Designing a minibinder against a RelE/ParE family toxin

The target is a RelE/ParE family toxin from a type II toxin-antitoxin system of Chloroflexota. Its site comprises an N-terminal strand and neighbouring helices, where hydrophobic side chains lie among charged ones.

Target sequence: MYELRFLDAALDDLKRLDKGVARRVISRLDWLSVNFELLTPESLTGVLSDFYKFRVGDYRVIYQTLPEERIIIVHAIGHRRDIYRNG

Starting minibinder, 90 residues: DADDLLANVSVEAVGDKLDVTIVYFDDDGELQIAKFTLEADASGEGEYKVVDSEVDKGISPADLEAILRRFRDRVDRAIRRARAKLLNNR

In silico complex, binder last:
């Protein structure tokens, strides 16, 4: 299984979520980390192709992986309408 | 509420220190983040001390001790895992 790690910006994103949404996002990320080796992750396109996205209802989690260390690094969490605004 | 309040523990080895981040839900269900740094003992066994701490909303060192006591088993396992990597690379 993979270890979850959050960048500071992603921790800030978590704090901004409603508590019910935050709990659901965390629960789904925990599932992702346990099952990651069995999945084909969904890559972003273009200059962000080294990043993956994970869908949680109307929210998206943007992450990278360190496969040799078996780490998922969460970069951003946001509503689908907002998560790509700066990209 | 049940005691499934611990959301995540992550430990990153940086030099000869351990940066710990604990994500948890408080008794009101609000997400909280506790961050602190441990100094790895050169002997490698069980002796760590907190050398720096940052807890969201200005939580005191006593509150940090309470958090560590509350989530002891998962925190200890995460620390042991990170410590093993640090010592093997030295």
């Amino acid at each position: 299984m993979y270890e979850l790690r959050f960048l500071d910006a992603a921790l800030d994103d978590l704090k901004r979520l409603d508590k019910g949404v935050a709990r659901r996002v965390i629960s789904r990320l925990d599932w992702l980390s346990v099952n990651f080796e069995l999945l084909t992750p969904e890559s972003l396109t273009g200059v962000l192709s080294d990043f993956y996205k994970f869908r949680v209802g109307d929210y998206r989690v943007i992450y990278q992986t360190l496969p040799e260390e078996r780490i998922i690094i969460v970069h951003a969490i946001g509503h689908r309408r907002d998560i790509y605004r700066n990209g | 509420d049940a005691d499934d309040l611990l959301a995540n523990v992550s430990v990153e080895a940086v030099g000869d220190k351990l940066d710990v981040t604990i994500v948890y839900f408080d008794d009101d269900g609000e997400l909280q983040i506790a961050k602190f740094t441990l100094e790895a003992d050169a002997s490698g066994e069980g002796e760590y001390k907190v050398v720096d701490s940052e807890v969201d909303k200005g939580i005191s060192p006593a509150d940090l001790e309470a958090i560590l006591r509350r989530f002891r088993d998962r925190v200890d396992r995460a620390i042991r895992r990170a410590r093993a990597k640090l010592l093997n690379n030295r």

All structures and binding outcomes here are computational predictions, and none is an experimental measurement. Each step makes one or more replacements in the incumbent, the best binder so far, and is compared with it.

Step 1. Let's talk about D4Y with N8V. The pair is predicted to hurt binding badly. In the starting binder, loop residue Asp4 grazes target Arg23, and Asn8, in the first strand, rests against target Phe6. The variant has no reliable bound pose. Losing an acid near an arginine could matter, but neither replacement can be singled out.

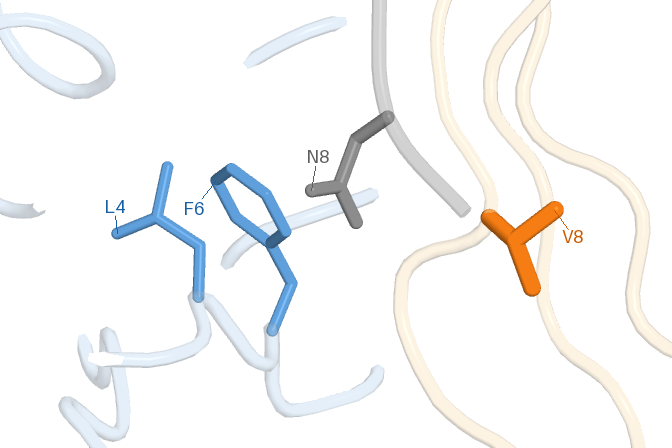
N8V near target Leu4 and Phe6, with the variant overlaid on the earlier pose and, as in all close-ups, the old side chain gray, the new one orange and target residues blue. These views use one predicted model apiece and draw its polar contacts as dashes; the text follows the consensus of the predictions, so the two can differ.

Step 2. I'd call L5F with L31D a heavy loser for predicted binding. Binder Leu5, in a loop, only brushes target Arg23, while Leu31, in the third strand, lies against target Leu14 and Lys15. No convincing complex emerges afterwards. A carboxylate is a poor partner for leucine, which makes L31D a plausible cause, though the bulkier Phe5 may contribute.

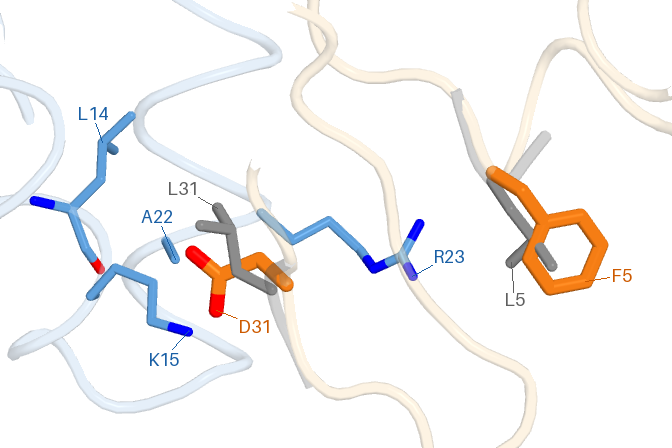
L31D and L5F overlaid on the earlier pose, with target Leu14, Lys15, Ala22 and Arg23.

Step 3. When V11A and R83E are introduced into the incumbent, predicted binding improves. Val11, in the binder's first strand, makes a backbone hydrogen bond to target Arg5; Ala11 keeps it and adds one to target Glu3. Helix position 83 has no lasting target contact in either form. Binder Leu6, Ser10 and Val23 gain contacts with target Ser27, Glu3 and Phe6 respectively, while binder Ala7 leaves target Ile26 and binder Asn8 leaves target Phe6. The smaller alanine may let the strands settle together, although its effect is not isolated. Both replacements carry forward.

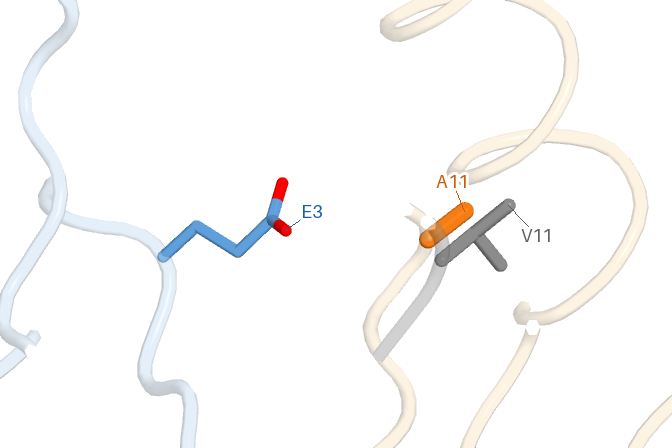
V11A beside target Glu3.

Step 4. Flagging R74V: probably looser than the incumbent. Neither arginine nor valine at this binder helix position holds a steady target contact. Elsewhere, binder Ser10 gains contact with target Arg5, and binder Arg81 loses both its hydrogen bond to the backbone of target Arg70 and its like-charge approach to that residue. These mixed changes do not clearly explain the result.

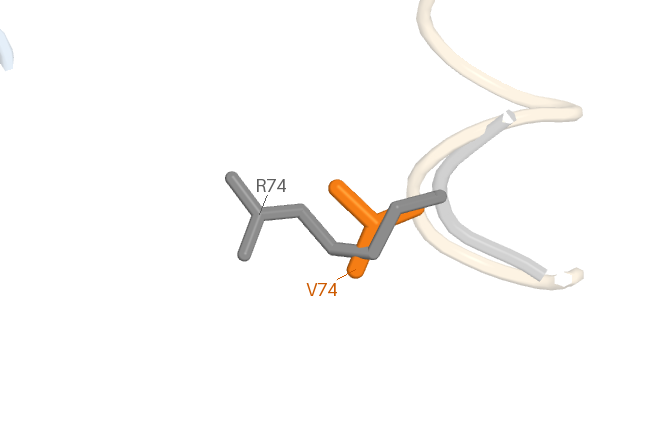
R74V, with no target residue near enough to draw.

Step 5. The binder is changed by A11Y. What follows for predicted binding is severe impairment. Ala11 forms backbone hydrogen bonds with target Glu3 and Arg5, whereas the tyrosine variant finds no dependable pose. Since valine and alanine both allow docking, the likely problem is size: a large ring may keep the two strands out of hydrogen-bonding range.

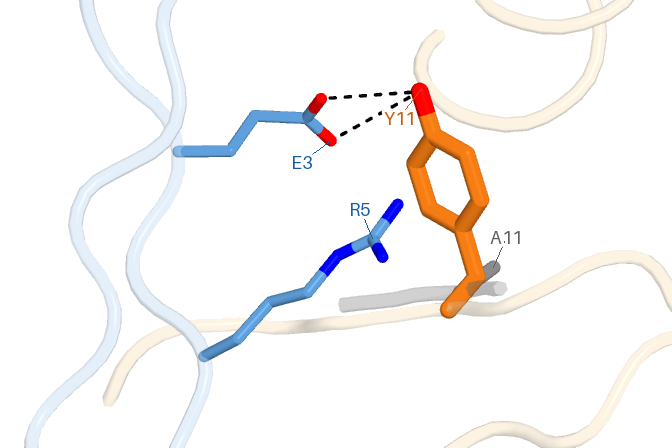
A11Y with target Glu3 and Arg5.

Step 6. Let's talk about S10K with E12R. Modelled binding suffers greatly. In the binder's first strand, Ser10 touches target Glu3 and Glu12 lies along target Arg5; after the change, the pose is uncertain. Two long, positive side chains near Arg5 could bring repulsion and crowding that outweigh any attraction to Glu3, but their separate effects are unknown.

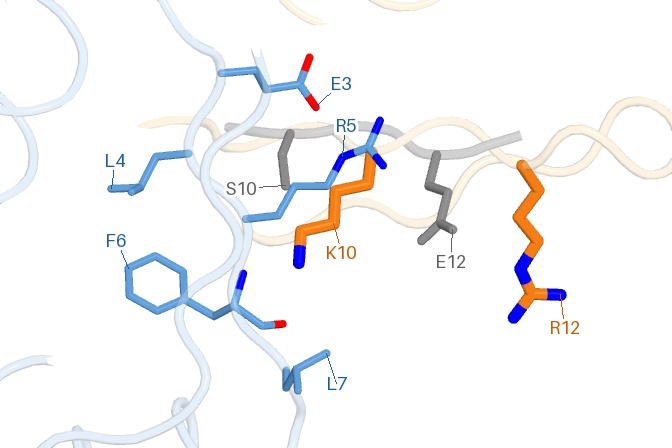
S10K and E12R overlaid on the earlier pose, with target Glu3, Leu4, Arg5, Phe6 and Leu7.

Step 7. I'd call L6H with F25L a clear loser, by a wide margin, for predicted binding. Binder loop residue Leu6 sits against target Arg23 and Ser27, and Phe25, in the second strand, covers target Ala22, Arg23 and Ile26. The variant cannot be placed with confidence. One side chain becomes more polar and the other smaller, so either could weaken the nonpolar cover over this target helix.

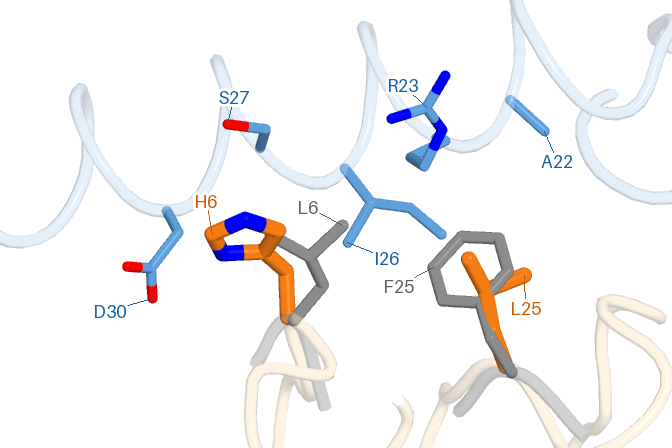
F25L and L6H with target Ala22, Arg23, Ile26, Ser27 and Asp30.

Step 8. When K85H is introduced, predicted binding is essentially unchanged. Lys85, on the binder helix, leans on target Glu69. Histidine keeps that contact and adds a hydrogen bond to the Glu69 backbone. The new bond may merely offset the loss of a positive charge near an acid. The incumbent keeps its lysine.

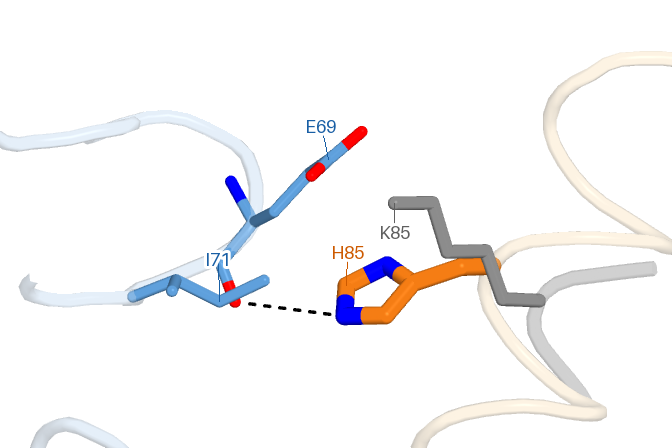
K85H with target Glu69 and Ile71.

Step 9. Flagging N8I: probably tighter than the incumbent. By now Asn8, in the binder's first strand, touches target Leu4 and hydrogen-bonds to its backbone. Isoleucine gives up that bond but reaches target Leu4, Phe6, Ile26 and Asp30. Filling this largely hydrophobic patch between strand and helix appears to be worth more than the polar bond. Binder Asp4 also gains a salt bridge to target Arg23, binder Leu6 reaches target Ile26, and binder Arg81 no longer crowds the like charge of target Arg70. N8I carries forward, and it suggests that simply losing asparagine was not the trouble in step 1.

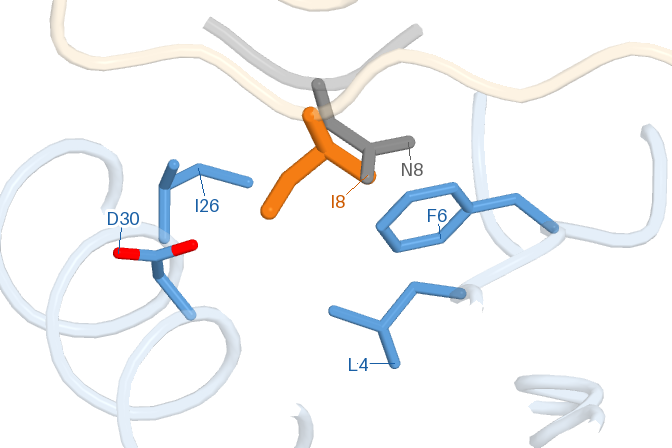
N8I with target Leu4, Phe6, Ile26 and Asp30.

Step 10. The binder is changed by S10N and I33V. A large loss of predicted binding follows. Binder Ser10 contacts target Glu3, and Ile33, in the third strand, nestles against target Leu11 and Lys15. No trustworthy pose remains. Asparagine may crowd the paired strands, or the shorter valine may leave a gap. Both variants that enlarge Ser10 fare badly, but each carries a second replacement.

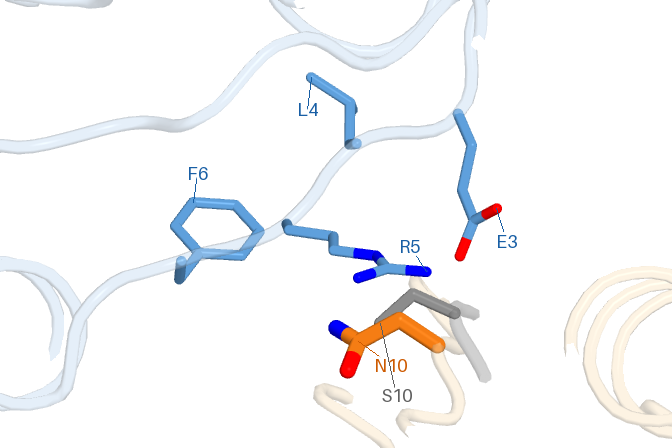
S10N with target Glu3, Leu4, Arg5 and Phe6.

Step 11. Let's talk about G58Y. It is predicted to hurt binding. This binder loop position makes no sustained target contact as glycine or tyrosine, yet the salt bridge from binder Asp4 to target Arg23 disappears. Glycine may permit a loop shape that tyrosine strains, but the contacts do not establish a cause.

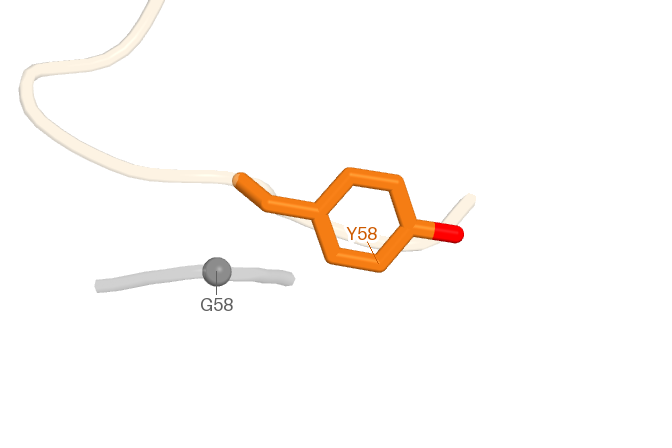
G58Y, with no target residue within drawing range.

Step 12. I'd call A2P with D27N a winner for predicted binding. Both positions lie in binder loops, and neither engages the target steadily before or after. The contact gained is a salt bridge from binder Arg74 to target Asp30. Proline might stiffen the N-terminus, and asparagine removes a negative charge, but any route to the new bridge is indirect and neither replacement can take sole credit. Both carry forward.

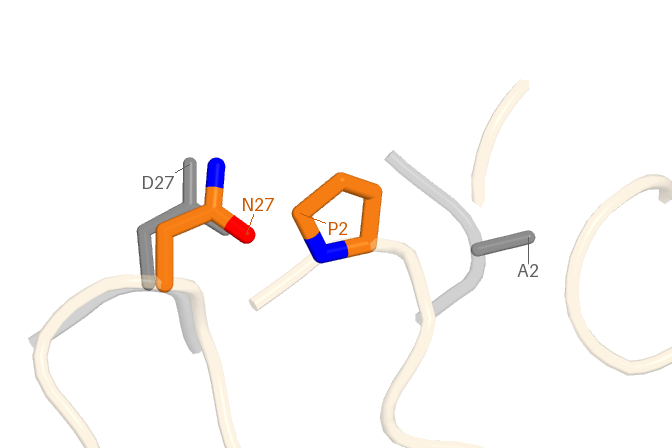
A2P and D27N, with no target residue close enough to show.

Step 13. When K35Q and R70K enter the incumbent, predicted binding is greatly weakened. Lys35, in the binder's third strand, forms a salt bridge with target Asp8; neutral glutamine loses it and only skims target Leu11. Binder helix position 70 has no steady target contact either way. The bridge from binder Asp4 to target Arg23 also goes, as does the contact of binder Val23 with target Ile26. The lost charge pair at Asp8 is the most direct explanation, though R70K is not ruled out.

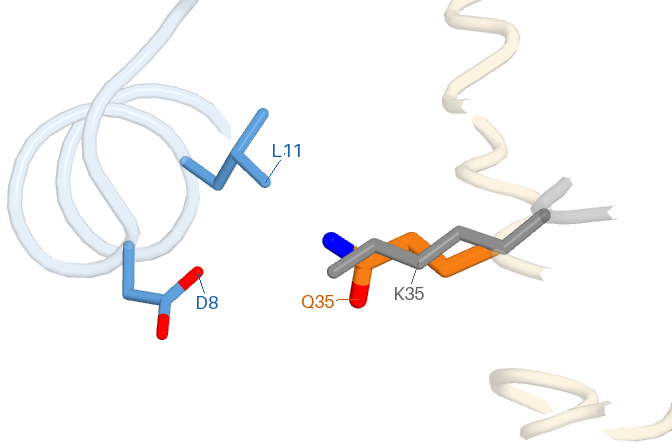
K35Q with target Asp8 and Leu11.

Step 14. Flagging G46E with R74V: probably much looser than the incumbent. Binder loop position 46 makes no steady target contact in either form, while Val74 cannot keep the salt bridge that Arg74 now makes to target Asp30. Binder Leu6, Ile8 and Arg81 lose their links to target Arg23, Asp30 and Met1 respectively. New contacts from binder Asp3, Glu30 and Leu31 to target Arg23, Lys19 and Lys15 apparently do not compensate.

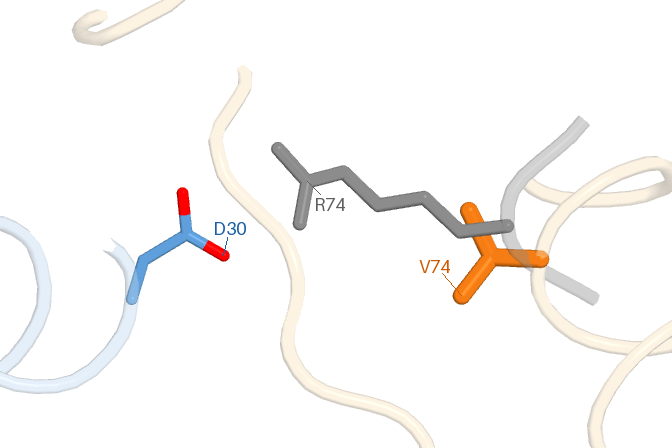
R74V beside target Asp30.

Step 15. The binder is changed by F36K. Predicted binding is sharply impaired. Phe36, in the third strand, has no regular contact with the target, yet the lysine variant lacks a credible pose. Interface contacts cannot explain this. The phenylalanine may belong to the binder's own core, where a charge could disturb the sheet that presents Ile33 and Lys35.

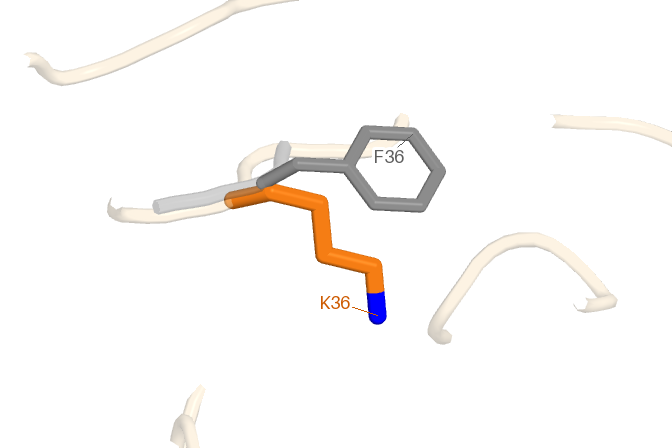
F36K, with no target residue near enough to appear.

Step 16. Let's talk about E30D with R74V. Together they are expected to hurt binding greatly. At position 30 in the binder's third strand, aspartate preserves the salt bridge that glutamate makes to target Lys19. Binder Val74 trades the bridge to target Asp30 for contact with target Glu3. Binder Arg81 loses its hold on target Met1 and Glu3, and binder Asp4 its bridge to target Arg23. The shorter acid may keep its partner only by shifting the binder.

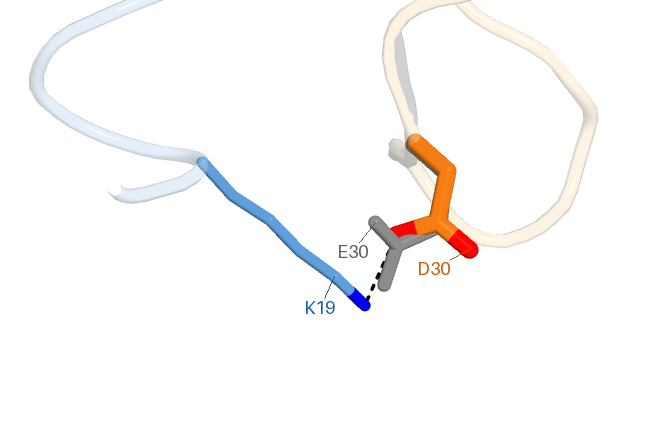
E30D beside target Lys19.

Step 17. I'd call R74V, alone on the present incumbent, a loser for predicted binding. Valine again touches target Glu3 in place of the bridge to target Asp30. Binder Glu30, Leu31 and Phe71 gain packing against target Lys19, Lys15 and Met1, while binder Asp4, Val23 and Ile33 lose contacts with target Arg23, Ile26 and Lys15. The bridge probably matters, but R74V was also unfavourable in step 4, before it formed, so arginine may also help position the helix. The milder loss here suggests that G46E and E30D added costs of their own in steps 14 and 16.

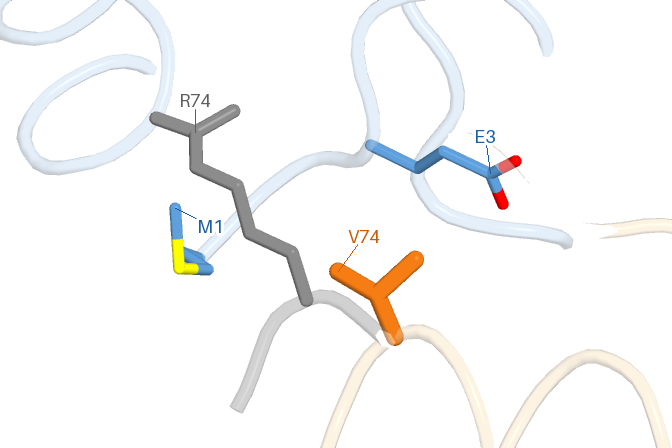
R74V with target Met1 and Glu3, the old binder overlaid on the new pose.

The best design is the incumbent from step 12, carrying A2P, N8I, V11A, D27N and R83E. It is predicted to bind far better than the starting binder, with a confidently modelled interface.

Final sequence: DPDDLLAIVSAEAVGDKLDVTIVYFDNDGELQIAKFTLEADASGEGEYKVVDSEVDKGISPADLEAILRRFRDRVDRAIRRAEAKLLNNR

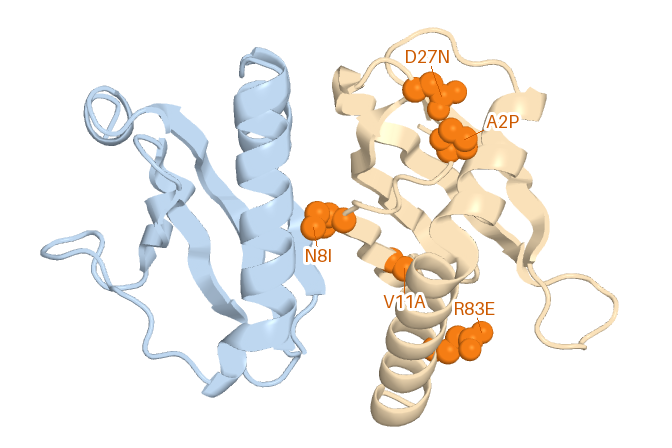
The whole final complex, with the target pale blue, the binder pale orange and side chains that differ from the start as orange spheres.

For this target, the predictions favor a binder strand lying close along target Glu3 to Arg5, with a small residue at binder position 11 making backbone hydrogen bonds, flanked by Ser10 and Glu12. They favor a sizeable aliphatic side chain at binder position 8, where isoleucine spans target Leu4, Phe6 and Ile26. Binder Leu6, Val23 and Phe25 extend the nonpolar cover around target Ile26, while binder Leu31 and Ile33 meet target Leu14 and Leu11. Most of these surrounding positions were changed only in pairs or not at all, so their individual importance is less certain.

Around that centre, the models favor complementary charges: binder acids at 4, 30 and 56 for target Arg23, Lys19 and Lys15, and binder Lys35 and Arg74 for target Asp8 and Asp30. Binder Arg81 adds hydrogen bonds to the target backbone, and position 85 accepts lysine or histidine. The predictions argue against bulk at binder position 11 and valine at 74 and, more tentatively, against added positive charge near target Arg5 or smaller or more polar residues at the hydrophobic contacts. They also favor keeping binder Phe36 and Gly58, which seem to matter without steadily touching the target.